# Fitting a minibinder to the helices of a YlbF family regulator

The helical surface of this YlbF family regulator from Eubacteriales posed a problem of mixed chemistry. Leucines, methionines and aromatic rings lay among amides and charged groups, so a binder had to cover greasy patches without stripping polar atoms of water and leaving them unpaired.

The target sequence: MSALDKAFEMCIELGKIVAQTEEYKRFKESEYKLLHDEEARSLIENLQVLQMENQKKKLAGLEPTKEEEDKLKDMEKLALQNPLVKVSHYSNTKFHELMKTISSKIKEGITSCEK

The starting minibinder, 64 residues long: MTREEKIEEIKEIVFGFNPGGPSPDEYLERLSDSQLDVMYELAAEASEPGNFFKRRLLIAPLAS

Backbone model:
């Protein structure tokens, strides 16, 4: 088995471990609840419309106005008052931090060989 | 960048924060070129930790 084949097998095993973490489980559970709650889903969908509109302006070489940026921020604050959105925000942040830590550990392993 | 290259880069970014979710292939393939450009620019921003709502859009964009 080549060194690359071993590395790929280790990555698969790492993925299996990540899938068993509380961070991953809470993230996936919160996503499911968010998408299956009519009120929470509606808040996210309304926010997505505003996000797409602002991004379309940027693609056309324009910037959203202050009013448009403020409207988006206000909608984000409103969405975060919803308990399912709030839990999803927190759990997504924790899982994102876990993935960053994994990347840092891979970097640590690489640099440990550069004596 | 070609349309296909943009789709692949978006998929890699989405995998980085939602590895257990469904692949975004089907919805990305349905987008117009201009819609895909919007999603590509959003993906570049979504990797920042504070951009939860932009990451949400990439996972579950508005359905037709």
């Amino acid at each position: 088995m080549s060194a690359l084949d071993k590395a790929f097998e280790m990555c698969i095993e790492l993925g299996k471990i990540v899938a068993q973490t509380e961070e991953y489980k809470r993230f996936k559970e919160s996503e499911y609840k968010l998408l299956h709650d009519e009120e929470a889903r509606s808040l996210i969908e309304n926010l997505q419309v505003l996000q797409m509109e602002n991004q379309k302006k940027k693609l056309a070489g324009l910037e959203p106005t202050k009013e448009e940026e403020d409207k988006l921020k206000d909608m984000e604050k409103l969405a975060l008052q919803n308990p399912l959105v709030k839990v999803s925000h927190y759990s997504n942040t924790k899982f994102h931090e876990l993935m960053k830590t994994i990347s840092s550990k891979i970097k640590e392993g690489i640099t440990s060989c550069e004596k | 960048m070609t349309r296909e290259e943009k789709i692949e880069e978006i998929k890699e970014i989405v995998f980085g924060f939602n590895p257990g979710g469904p692949s975004p292939d089907e919805y990305l393939e349905r987008l117009s070129d201009s819609q895909l450009d919007v999603m590509y620019e959003l993906a570049a921003e979504a990797s920042e930790p504070g951009n939860f709502f932009k990451r949400r859009l990439l996972i579950a964009p508005l359905a037709s």

All structures and binding effects described here were computed, not measured. Each mutant was built on the best design so far, called the incumbent, and compared with it. Mutations always refer to the binder.

## E41→S

With E41→S, predicted binding stayed about level with the incumbent's. The glutamate in helix 3 had rested against target Q55 and L59. Serine kept both contacts and hydrogen-bonded to Q55, as did binder E45, while binder L57 lost touch with target Q51. The added hydrogen bonds brought no net benefit, and the mutation was not kept.

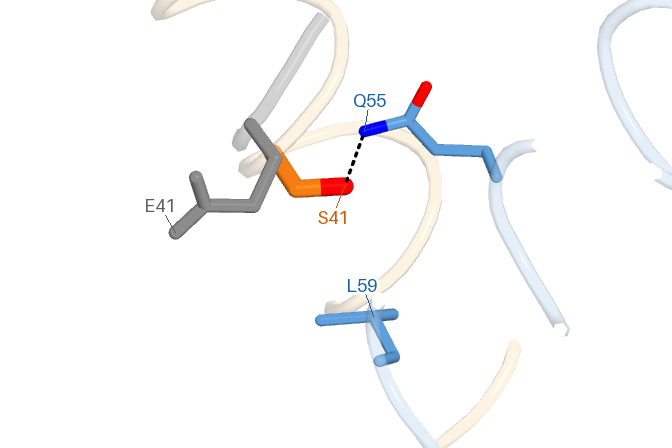
E41→S beside target Q55 and L59, with the old side chain in gray, the new one in orange and target residues in blue. Throughout, dashed lines are the polar contacts of just the one model drawn; some don't hold up in repeat predictions, and the text doesn't count them.

## P19→W

The P19→W mutant showed a loss of predicted affinity. This loop proline had lain against target F95, and with tryptophan there the binder could not be placed reliably. The large indole may have needed more room than the site offered. Proline stayed.

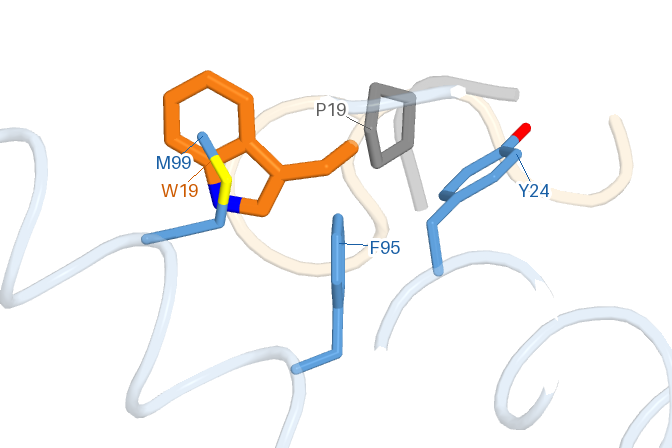
P19→W with target Y24, F95 and M99.

## L62→A

Modelled binding by the L62→A mutant resembled that of the incumbent. In helix 4, leucine had contacted target E45 and Q48. Alanine instead made a backbone hydrogen bond to Q48, and binder R56 gained contact with target I44. The leucine side chain seemed dispensable, but the incumbent stood.

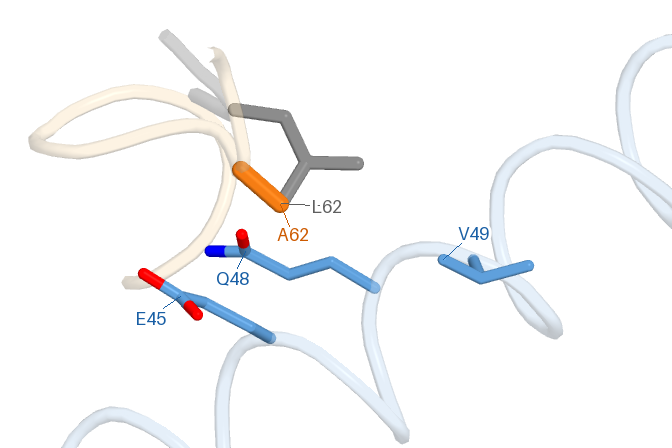
L62→A near target E45, Q48 and V49.

## P19→L + A60→I

With P19→L + A60→I in place, recognition of the target was expected to deteriorate. Binder P19 had touched target F95, and the backbone of A60 in helix 4 had hydrogen-bonded to target Q48. The rejected mutant gave no dependable bound structure. Either larger side chain might have crowded the interface.

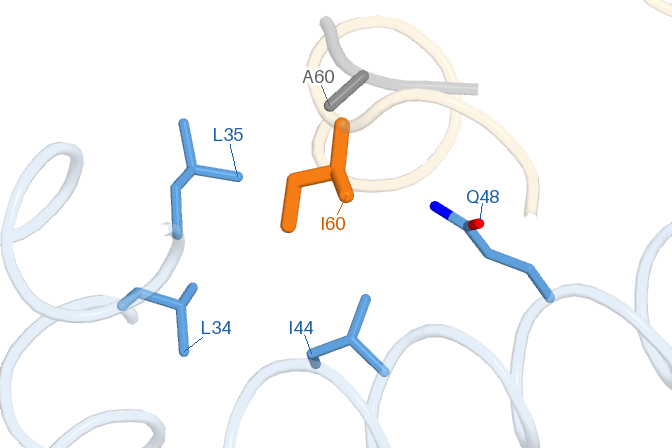
A60→I among target L34, L35, I44 and Q48.

## P22→E + L57→P

For P22→E + L57→P, predicted binding weakened relative to the incumbent. Binder loop residue P22 had no consistent partner, whereas L57 had nestled against target Q48 and Q51. Proline lacks the backbone NH that a helix uses for hydrogen bonding, so damage to helix 4 was plausible, though the mutant's placement was too uncertain to show it. Both mutations were dropped.

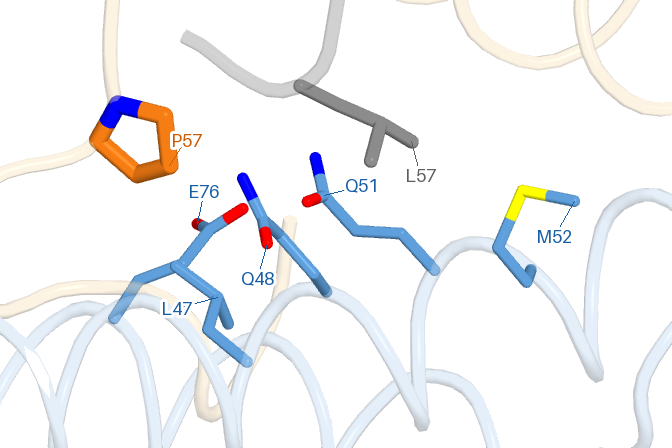
L57→P laid onto the earlier design's pose, with target L47, Q48, Q51, M52 and E76.

## P19→A

The P19→A mutant came out roughly even in predicted affinity. Alanine preserved the contact with target F95 and also reached M99, which binder F15 now touched too. Although not adopted, it suggested, alongside the tryptophan and leucine mutants, that small size mattered more here than proline's rigid ring.

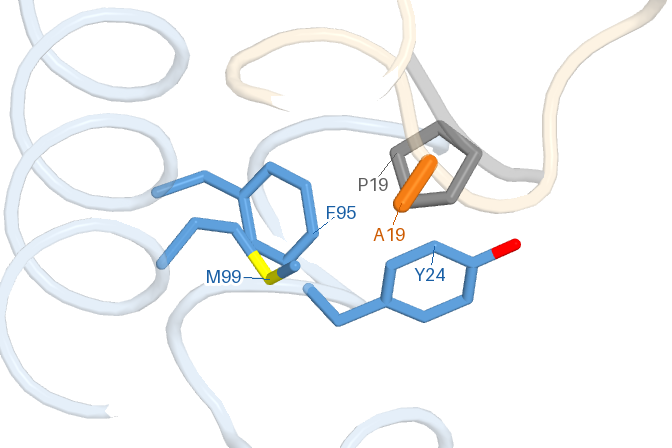
P19→A with target Y24, F95 and M99.

## V38→R + K54→G

Computed binding by the V38→R + K54→G mutant trailed that of the incumbent. In helix 3, V38 had fitted against target M52, Q55, K56 and L59, while K54 in helix 4 had only grazed target Q51. No trustworthy complex emerged, and the pair was discarded. Arginine may have suited a greasy patch bordered by lysines poorly, or glycine may have loosened its helix.

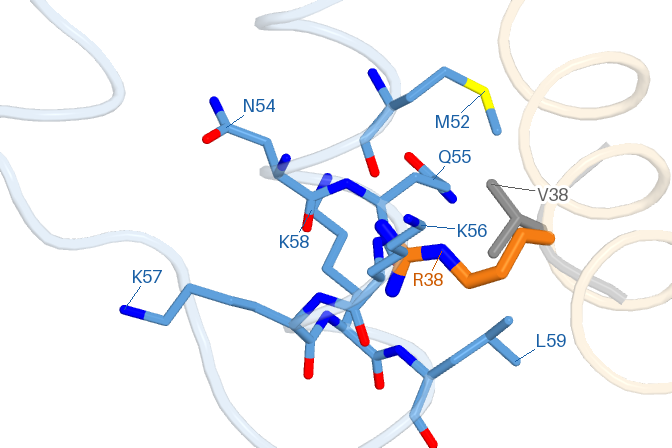
V38→R laid onto the earlier design's pose, near target M52, Q55, K56, K58 and L59.

## D37→L

Once D37→L was made, recognition was predicted to continue much as before. Both aspartate and leucine at this helix 3 position leaned on target L59. Offering that residue a hydrophobic partner apparently added little, so the starting design remained the incumbent.

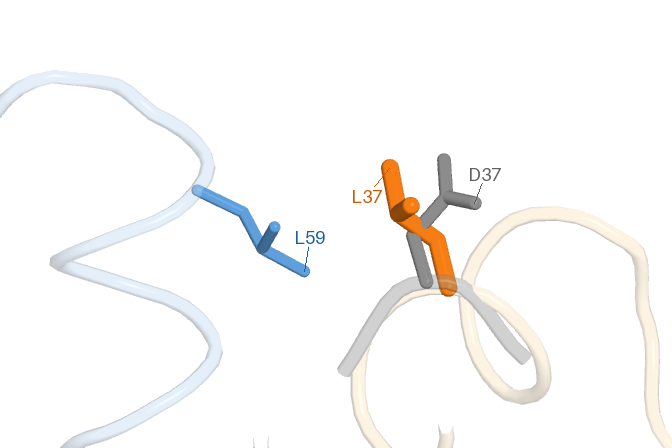
D37→L beside target L59.

## G16→S + D37→G

With G16→S + D37→G, predicted binding improved on the incumbent. In helix 1, G16 had brushed target M99, and serine lightly touched H96 as well. Glycine at binder position 37 gave up the contact with target L59. These small changes did not explain the gain, and neither mutation could be credited alone. Both were carried forward.

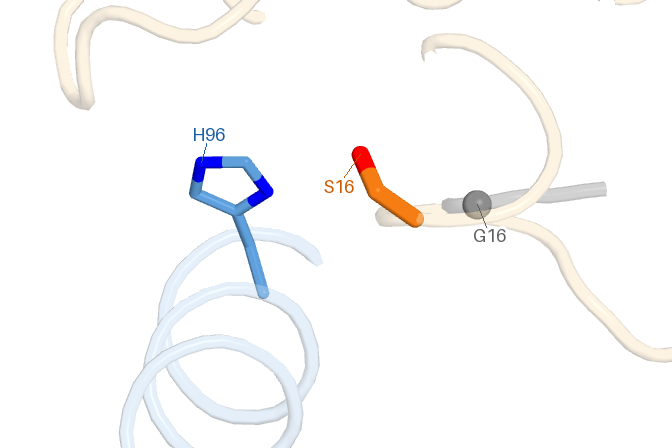
G16→S near target H96.

## E41→D + G50→E

The E41→D + G50→E mutant delivered a large gain in predicted affinity. Binder position 41 had no persistent contact in either the incumbent or the mutant. In the loop before helix 4, E50 skimmed target H89 and T93, where glycine had made no lasting contact. Meanwhile, binder R56 lost its salt bridge to target E31, and binder L57 lost contact with target M52.

The contacts did not account for so large an effect. Replacing a flexible glycine may have steadied the loop, but the two mutations were not introduced separately. The double mutant became the incumbent.

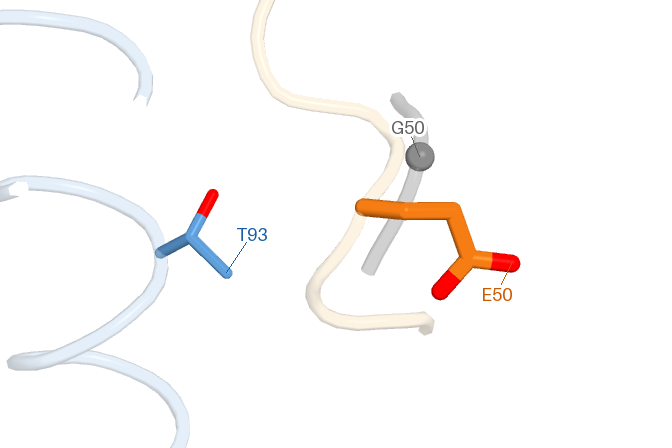
G50→E near target T93.

## N18→Y

Predicted binding by the N18→Y mutant fell short of the incumbent's. The loop asparagine had no regular partner in this design, whereas tyrosine lay against target F27. Elsewhere, the salt bridge from binder R56 to target E31 returned, binder V38 shifted from target K58 to Q55, and binder Q35 lost target L59. The aromatic contact may have come at the price of a poorer overall fit, and asparagine was retained.

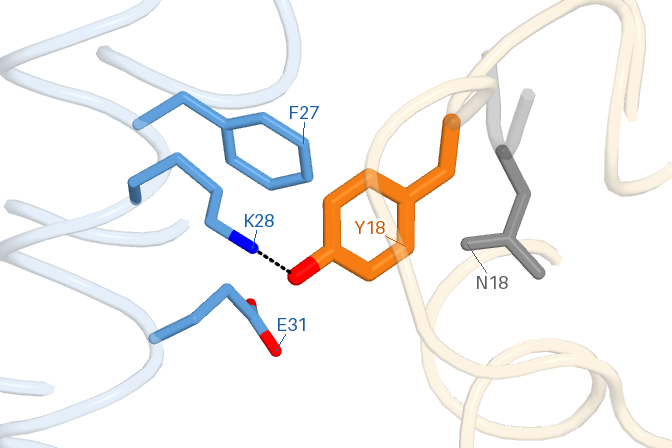
N18→Y with target F27, K28 and E31.

## E50→V

With E50→V in place, recognition was expected to deteriorate sharply. Glutamate had made only glancing contact with target H89 and T93, yet valine left the binder without a credible bound position. A hydrophobic, beta-branched residue may have suited the loop's shape or exposure to water poorly. E50 stayed, a reminder that a lightly touching position can matter greatly.

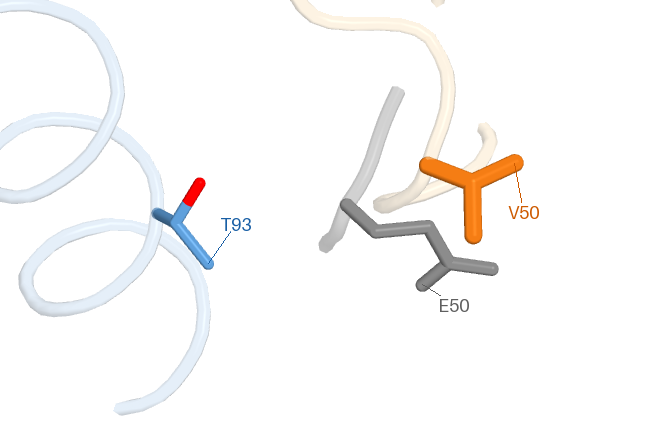
E50→V near target T93.

## G20→D

For G20→D, modelled binding strengthened relative to the incumbent. The loop glycine had no stable contact, but aspartate hydrogen-bonded to target Y24 and formed a salt bridge with target K28. A carboxylate can accept a bond from a tyrosine hydroxyl while pairing with a lysine, which plausibly helped anchor the loop. The mutation was kept.

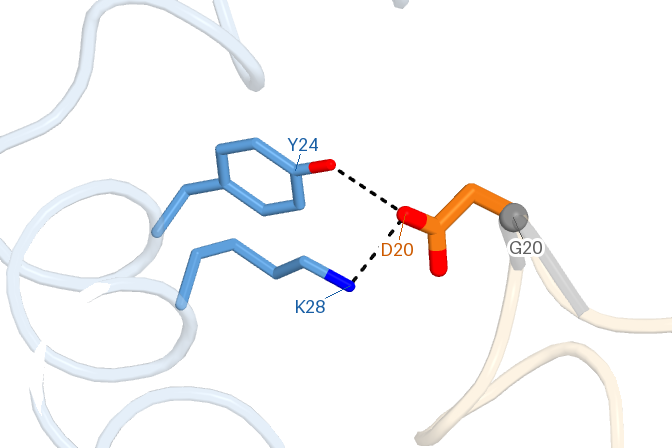
G20→D with target Y24 and K28.

## P49→L + R56→H

The P49→L + R56→H mutant suffered a large loss of predicted affinity. Binder loop residue P49 had sat against target H96 and E97, with a backbone hydrogen bond to T93. R56 in helix 4 had scarcely reached target L34 and I44. The mutant could not be positioned with confidence and was rejected. Losing the proline's fit and rigidity seemed the likelier cause, although histidine could have contributed.

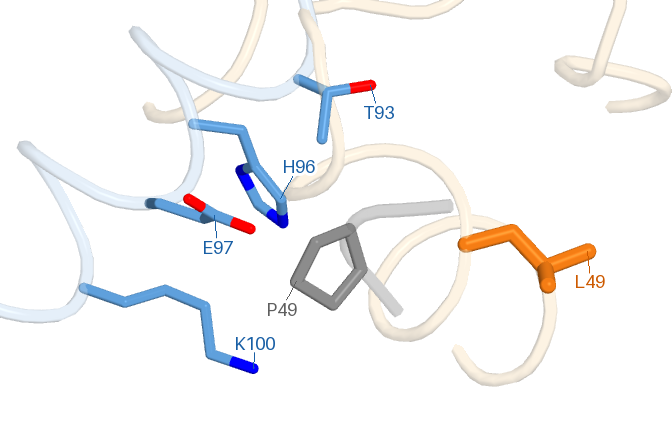
P49→L laid onto the earlier design's pose, with target T93, H96, E97 and K100.

## R56→V + L57→Y

Computed binding by the R56→V + L57→Y mutant was similar to the incumbent's. Valine traded arginine's faint contacts for packing against target Q48. Leucine had touched target Q51, M52 and Q55, whereas tyrosine met L47, Q48, Q51 and L72 and hydrogen-bonded to E76. Losses elsewhere, including the backbone hydrogen bond from binder F53 to target Q51, may have offset these gains. The incumbent was unchanged.

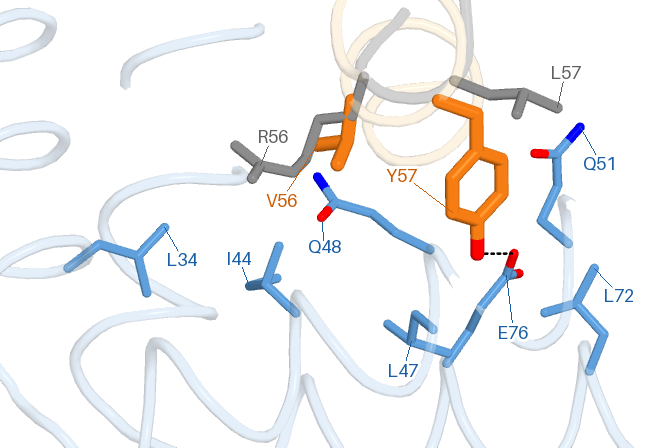
R56→V + L57→Y among target L34, I44, L47, Q48, Q51, L72 and E76.

## D20→Q

Once D20→Q was made, recognition was predicted to remain about the same. Glutamine only brushed target Y24, F27 and K28, giving up aspartate's hydrogen bond and salt bridge. This tempered the earlier explanation: the benefit at binder position 20 may have come partly from replacing glycine with a polar residue, charged or not. Aspartate stayed.

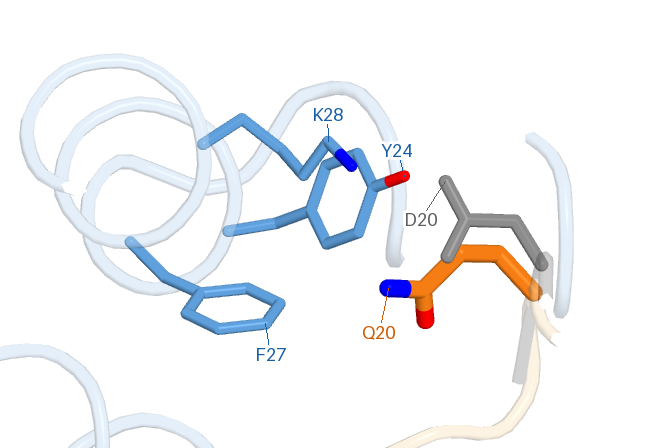
D20→Q with target Y24, F27 and K28.

## P61→V

With P61→V, predicted binding rose above that of the incumbent. Proline in helix 4 had made no sustained contact, whereas valine settled against target M52, and binder A60 gained packing against target Q48. A compact hydrophobic group suited the methionine, and removing proline may also have relaxed the helix. The mutation was adopted.

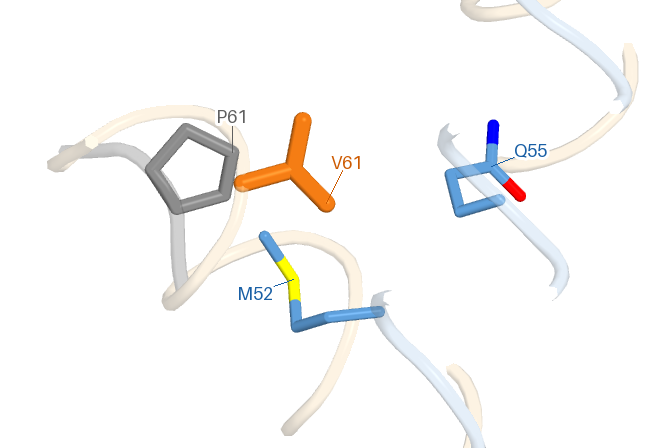
P61→V beside target M52 and Q55.

## The resulting design

The best design carried G16→S + G20→D + D37→G + E41→D + G50→E + P61→V. Its predicted binding was far better than that of the start, and its interface was modelled with confidence.

The final sequence: MTREEKIEEIKEIVFSFNPDGPSPDEYLERLSDSQLGVMYDLAAEASEPENFFKRRLLIAVLAS

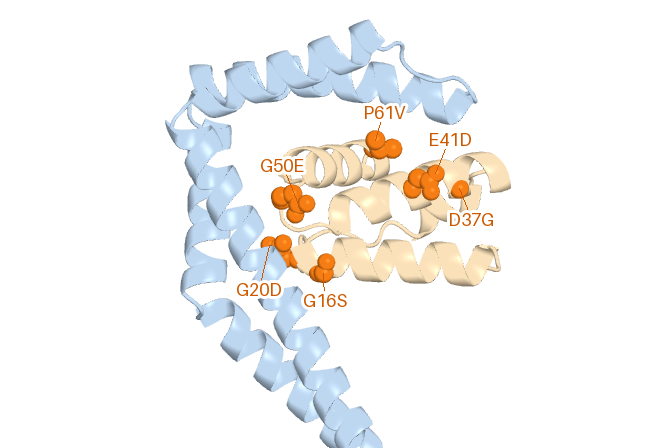
The final complex, with the target in pale blue, the binder in pale orange and side chains that differ from the start as orange spheres.

## What the target wanted from a binder

The predictions favored a largely hydrophobic face on binder helix 4. F53 lay against target L47, E76, A79, L80 and V85, F52 met target S88, H89 and N92, and R55 hydrogen-bonded to target N92. These three were never mutated, so their importance was inferred from contacts alone. Binder L57 and V61 covered target M52, while Q35, V38 and M39 in helix 3 gathered around target L59. From helix 1, F15 touched target M99, and S16 and F17 engaged target H96.

In the binder's loops, the predictions favored proline or alanine at position 19 against target F95, a polar aspartate or glutamine at 20 near target Y24 and K28, and glutamate at 50. They also supported keeping P49, whose backbone, along with that of S47, hydrogen-bonded to the target helix bearing T93, H96 and K100.

The predictions argued against bulky aromatics at binder positions 18 and 19 and against valine at 50. Proline or glycine within helix 4, arginine at 38 and leucine at 49 were also suspect, though each was introduced only alongside another mutation. Extra contacts alone did not ensure better predicted binding, and the favored side chains appeared to be those that suited both the neighboring target surface and the binder's own backbone.